# Fitting a minibinder to a DUF4168 domain-containing protein

The surface this binder covers on its target, a DUF4168 domain-containing protein from the Bacteroidota/Chlorobiota group, is a mostly helical hydrophobic patch bordered by polar and charged side chains. All structures and outcomes here are computed predictions, not laboratory measurements.

Target sequence: MLLLVAAVSVTVASAQSNPSASLAPAPQQPVTIKPKMKLADVKAVANFIQGVELRGTEVDAYLDTRKVLMDASEAATKASKKDEDVVSVEMRLDQAQNLFTLMQRGSLKGAEAEKWREIVQSLQDAVKAEQDKKK

Starting binder, 74 residues: SEEDRRELEWIFQVYDFQKLLAKAMYEGKKASLEAAGSSQEALEALLAAFEAPMQEIYDNFMEDMENPEEEVAQ

Here is the predicted structure of the unmutated complex.
């Protein structure tokens, strides 16, 4: 018990929690989540993160995150899905975390607020679904 | 061991991410209510409604920490 807490405490103490937090590298054994989003929302968030400022060291992580959204959008379009259709976007947890970090970095217009909340909700639901399967 | 470290990192990454997302959801809903000029009662109801999801996130985290796998070596 104490050894676990001490090791985790050191890790938590060094964890990034500020707005300039770097994008995370892929873990060795990644876990995937499958957020369900409207195709329109996948396209919208992919466009939104293109306007976010990056550090040069973040380019690969950004492109990896954008690619997962673009590939999902392309696959849905090839399957004749419409913008209002809900699609499942398979992504690693580190990609989801980086997506959210990018979403927090960007500036929202008021008209985008409901869409932003819907995307955050889909990420929450996907993480919980994977957590529940672990049990 | 390395496997134990990875399992702990996963548990903490999930917990941190769940808290971050939940907090963002609350703050977004609060901002919407404030922009609409909503009553203090509506803001208090929002905060109260958020307590259960935060407790659930914490409870799941504690459960994962106690039983990182179903076959726990205790």
């Amino acid at each position: 018990m104490l050894l676990l807490v001490a090791a985790v405490s050191v890790t938590v103490a060094s964890a990034q929690s500020n707005p300039s937090a770097s994008l995370a590298p892929a873990p060795q054994q990644p876990v995937t989540i499958k957020p369900k989003m409207k195709l329109a929302d996948v396209k919208a968030v992919a466009n939104f993160i293109q306007g976010v400022e990056l550090r040069g060291t973040e380019v690969d992580a950004y492109l990896d995150t954008r690619k997962v959204l673009m590939d999902a959008s392309e696959a849905a379009t090839k399957a004749s899905k419409k913008d209002e259709d809900v699609v499942s976007v398979e992504m690693r947890l580190d990609q989801a975390q980086n997506l959210f970090t990018l979403m927090q970095r960007g500036s929202l217009k008021g008209a985008e607020a409901e869409k932003w909340r819907e995307i955050v909700q889909s990420l929450q639901d996907a993480v919980k679904a994977e957590q529940d399967k672990k049990k | 061991s390395e496997e134990d470290r990875r399992e702990l990192e996963w548990i903490f990454q999930v917990y941190d991410f769940q808290k971050l997302l939940a907090k963002a959801m609350y703050e977004g809903k609060k901002a919407s209510l404030e922009a609409a000029g909503s009553s203090q009662e509506a803001l208090e109801a929002l905060l109260a409604a958020f307590e259960a999801p935060m407790q659930e996130i914490y409870d799941n985290f504690m459960e994962d920490m106690e039983n990182p796998e179903e076959e726990v070596a205790q």

The binder's first helix lies across target L93, F100, V120 and V127, while its second reaches target K128 and K135. Each variant mutates the best binder so far, the incumbent, and is compared with it.

## The rim and the second helix

Q: Binder M25 rests on target R117, V120 and Q121, while binder P68 has no stable contact. Is predicted binding tighter or looser after M25→Q with P68→W?

A: Much tighter, and both mutations enter the incumbent. Q25 still touches target V120 and hydrogen-bonds to Q124. W68 finds no steady partner, and binder N60 loses its packing against target Q131. The new hydrogen bond may help, but neither mutation is tested alone.

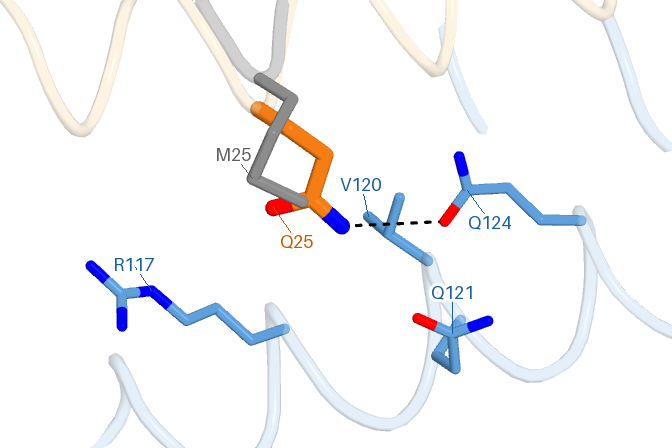
M25→Q, with the old side chain gray, the new one orange, and target R117, V120, Q121 and Q124 blue. Only one of the repeated predictions is pictured each time, with dashes for its possible hydrogen bonds; only those that persist from model to model count as bonds in the text.

Q: Binder M54, in the second helix, has no lasting target contact. Is the predicted effect of M54→V on affinity enhancing, neutral or detrimental?

A: Neutral, so M54 stays. The pose shifts, V54 meets target V8 and T11, and binder N60 regains its packing with target Q131. These contacts apparently add little.

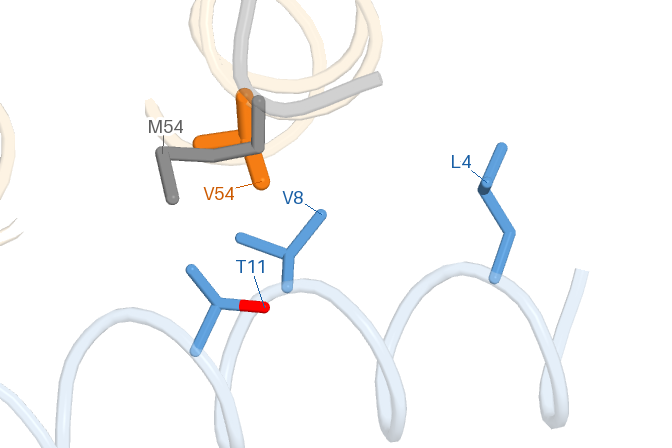
M54→V with target L4, V8 and T11.

## Along the first helix

Q: Binder Q18 touches target V127 and hydrogen-bonds to Q131, while binder M54 lacks a steady partner. How would Q18→Y with M54→I change the interaction?

A: It is predicted to weaken it greatly, and neither is kept. The binder can no longer be placed reliably. A bulky ring may fit poorly at position 18, though the two effects cannot be separated.

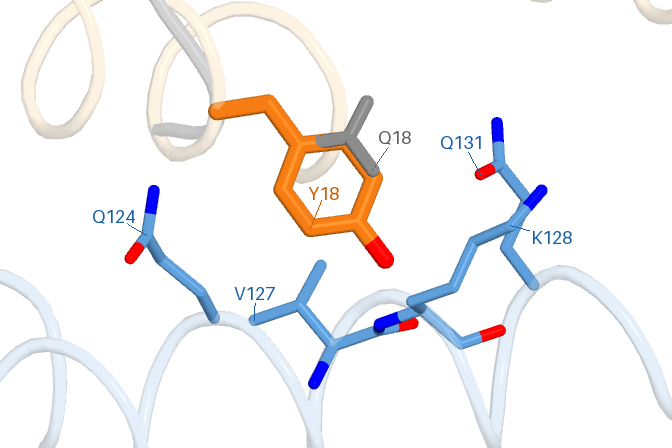
Q18→Y, laid onto the earlier pose, with target Q124, V127, K128 and Q131.

Q: Binder Q13 lies against target L93. Compared with the incumbent, does Q13→L improve binding?

A: No, predicted binding declines sharply, and Q13 stays. No dependable pose emerges. Leucine looks a natural partner for target L93, but this position may need a side chain able to donate a hydrogen bond.

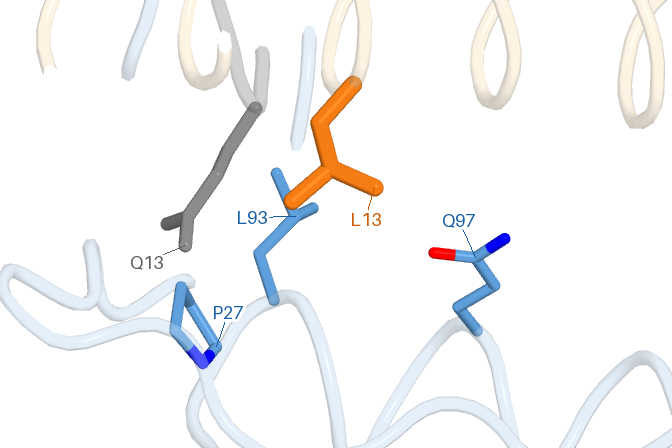
Q13→L with target P27, L93 and Q97.

Q: Binder K23 only grazes target A15. Does the K23→L variant still hold on as well?

A: No, it is predicted to hold less well and is set aside. L23 makes no steady contact. Losing so faint a touch hardly explains the decline.

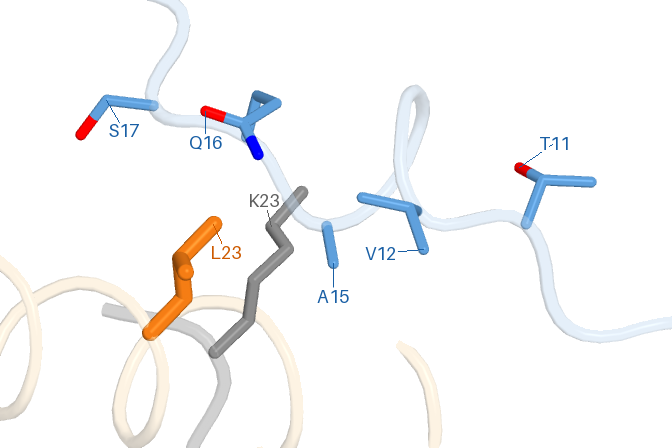
K23→L with target T11, V12, A15, Q16 and S17.

Q: Starting again from the lysine that brushes target A15, is binding tighter or looser after K23→Q?

A: Neither, really, in the prediction, so K23 remains. The pose moves and Q23 has no stable partner. Since glutamine is tolerated and leucine is not, this position may prefer a polar side chain.

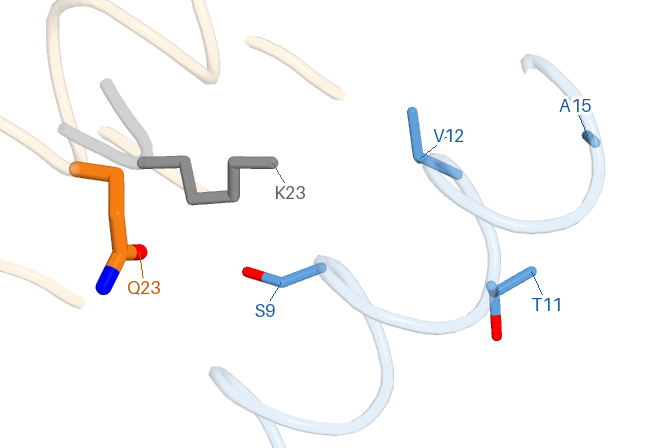
K23→Q with target S9, T11, V12 and A15.

## The hydrophobic patch

Q: Binder L21 nestles among target F100, V120, L123 and Q124. Is L21→N enhancing, neutral or detrimental?

A: Strongly detrimental to predicted affinity, so L21 stays. The variant has no convincing placement. Small, polar asparagine probably cannot replace leucine's packing in this largely nonpolar pocket.

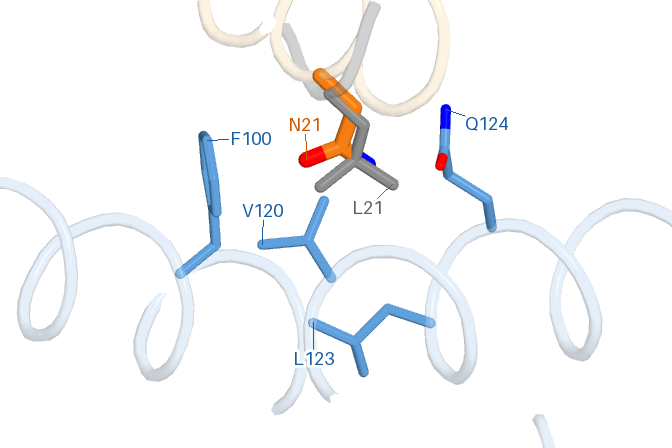
L21→N, laid onto the earlier pose, with target F100, V120, L123 and Q124.

Q: Binder V14 sits against target V127. How would V14→E change the interaction?

A: It would be expected to weaken it severely, and V14 stays. The bound arrangement becomes uncertain, plausibly because burying a charge against the target's valine is costly.

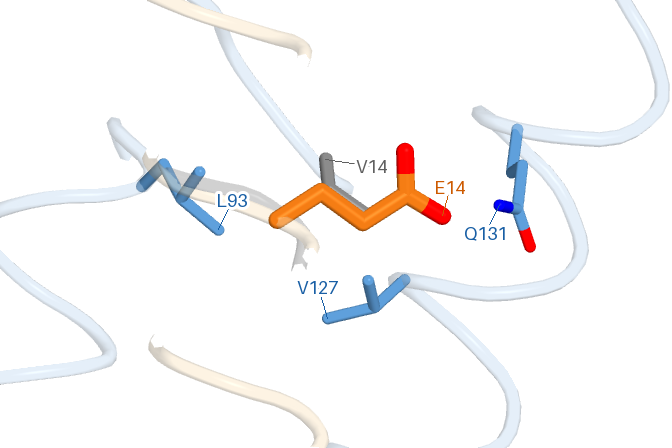
V14→E, laid onto the earlier pose, with target L93, V127 and Q131.

## The target's loop and polar borders

Q: Binder Q13 contacts target L93. Does the Q13→W version bind better than the incumbent?

A: No, predicted binding is on a par, and the incumbent stands. In a shifted pose, W13 touches target P27, L93 and D94. Unlike leucine, tryptophan retains a hydrogen-bond donor, which might explain its tolerance, though no such bond is seen.

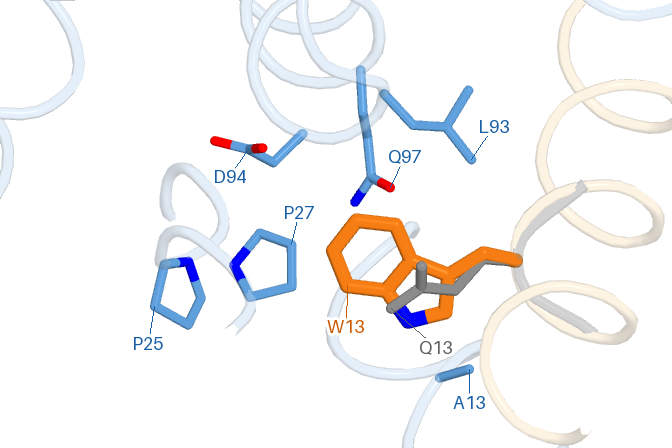
Q13→W with target P27, L93, D94 and Q97.

Q: Binder Q25 touches target V120 and hydrogen-bonds to Q124, while binder N60 skims target K128 and Q131. With Q25→M and N60→D, does the binder hold on as well?

A: Yes, just as well by prediction, and neither is adopted. The pose shifts, M25 lies against target R117 and V120, and binder D60 forms salt bridges with target K128 and K135. These may offset the lost hydrogen bond, or both mutations may matter little.

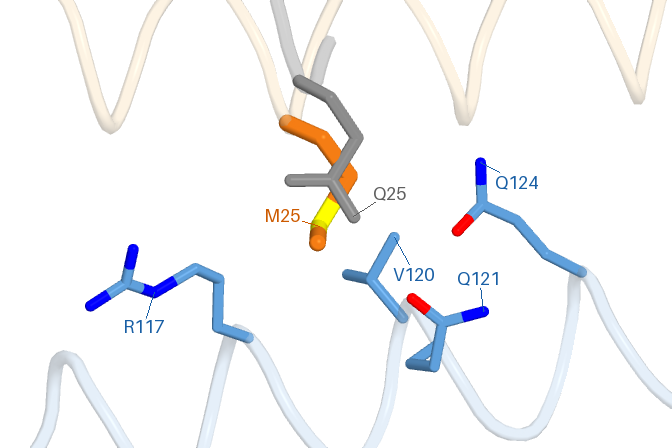
Q25→M with target R117, V120, Q121 and Q124.

Q: Binder Q13 still rests on target L93. Tighter or looser binding after Q13→R?

A: Tighter, as modelled, and R13 joins the incumbent. The pose adjusts, with R13 touching target Q29 and hydrogen-bonding to Q97. Arginine's length and donor groups probably suit these polar neighbours.

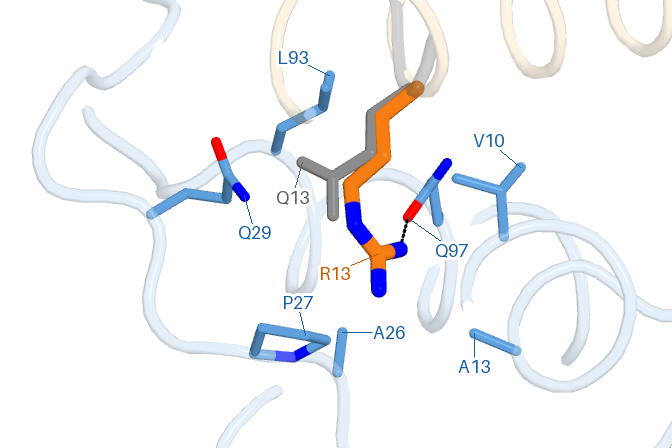
Q13→R with target P27, Q29, L93 and Q97.

Q: Binder R6 lightly brushes target P30. Is R6→M enhancing, neutral or detrimental?

A: Neutral for computed affinity, so R6 stays. M6 settles against target P30, but this peripheral contact seems to contribute little.

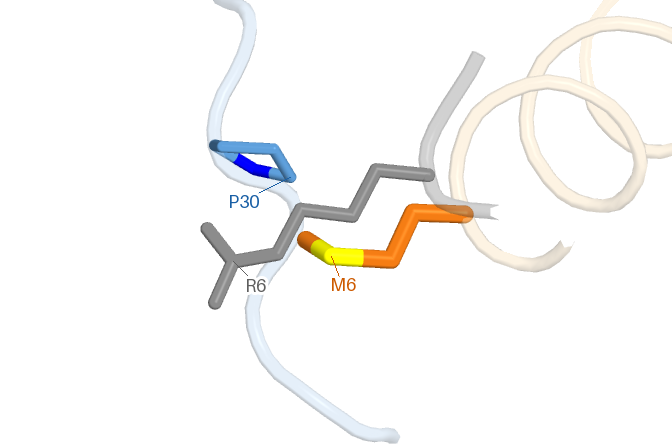
R6→M with target P30.

## The target helix from W116 to Q131

Q: Binder L21 contacts target F100, V120, L123 and Q124. How would L21→R change the interaction?

A: It is predicted to weaken it drastically, and L21 is retained. No reliable pose is found. Together with the asparagine result, this suggests the pocket needs a hydrophobic occupant.

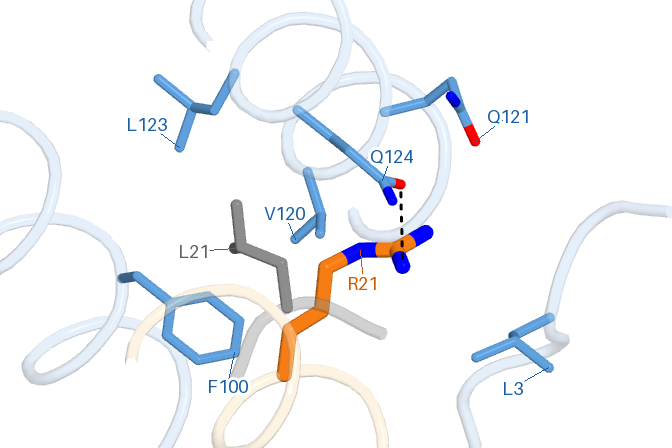
L21→R with target F100, V120, Q121, L123 and Q124.

Q: Binder Q25 now hydrogen-bonds to target Q124 and the R117 backbone and touches V120, while binder E56 just reaches target K128. Does Q25→T with E56→D improve on the incumbent?

A: No, predicted binding declines, and both are dropped. T25 only grazes target V120 and Q124, and binder D56 has no steady contact. The shorter side chains probably lack reach, but neither can be blamed alone.

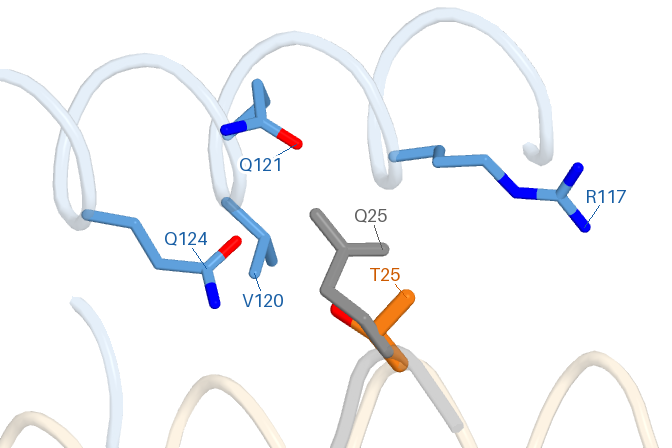
Q25→T with target R117, V120, Q121 and Q124.

Q: Binder Q18 leans on target V127 and hydrogen-bonds to Q131. Does the Q18→W variant hold on as well as before?

A: No, its predicted hold is far weaker, so Q18 stays. W18 touches target Q124, V127, K128 and Q131, keeping the hydrogen bond. As the pose shifts, binder W10 and V14 gain target Q131. However, binder R13 loses its bond to target Q97, and binder F17 trades target A96 and F100 for L123. The ring seems to lever the helix out of place, consistent with the earlier variant containing Y18.

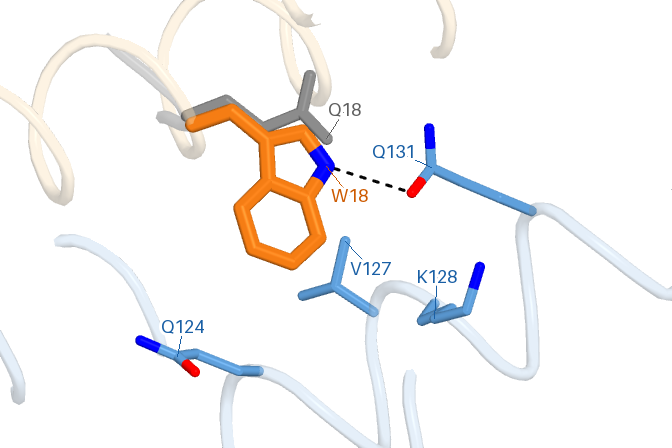
Q18→W with target Q124, V127, K128 and Q131.

Q: Binder G28, in the first helix, has no persistent target contact. Tighter or looser binding after G28→S?

A: Tighter in the prediction, and S28 is carried forward. The pose shifts, and both its backbone and side chain hydrogen-bond to target R117. The added hydroxyl probably helps anchor this end of the interface.

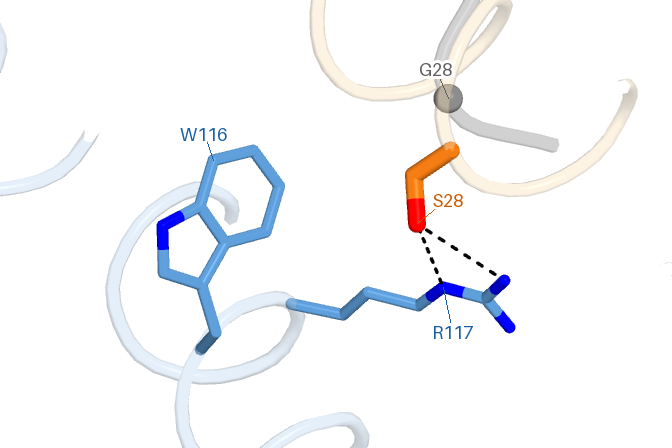
G28→S with target W116 and R117.

## The whole interface

The best design carries Q13→R, M25→Q, G28→S and P68→W. It is predicted to bind far better than the start, with a confidently modelled interface.

Final sequence: SEEDRRELEWIFRVYDFQKLLAKAQYESKKASLEAAGSSQEALEALLAAFEAPMQEIYDNFMEDMENWEEEVAQ

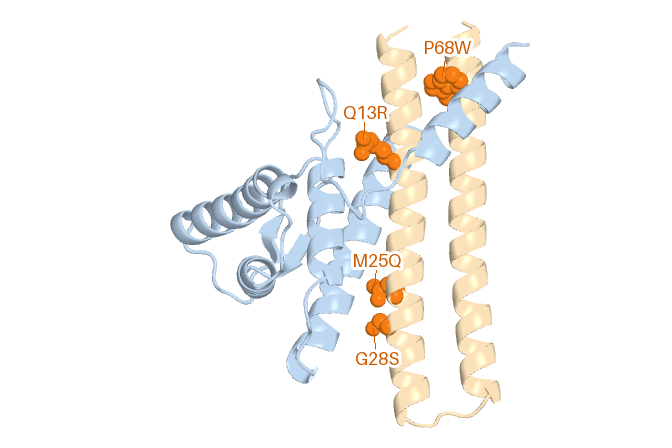
The final complex, with the target pale blue, the binder pale orange, and side chains that differ from the start as orange spheres.

The predictions favor a hydrophobic stripe on the binder's first helix: W10, V14, F17, L21 and A24, covering target L93, F100, V120, L123 and V127. Only V14 and L21 are tested by mutation, and both appear to need nonpolar side chains.

Around that stripe, they favor hydrogen bonds: binder R13 to target Q97, binder Q18 to target Q131, binder Q25 to target Q124 and R117, and binder S28 and S32 to target R117. On the second helix, binder N60 and E63 engage target K135, and binder D64 bonds to target Q131.

They disfavor polar or charged replacements at binder position 21, glutamate at 14, large rings at 18, leucine at 13 or 23, and shortening 25 and 56 together. Extra packing alone, as at binder positions 6 and 54, brings no predicted gain.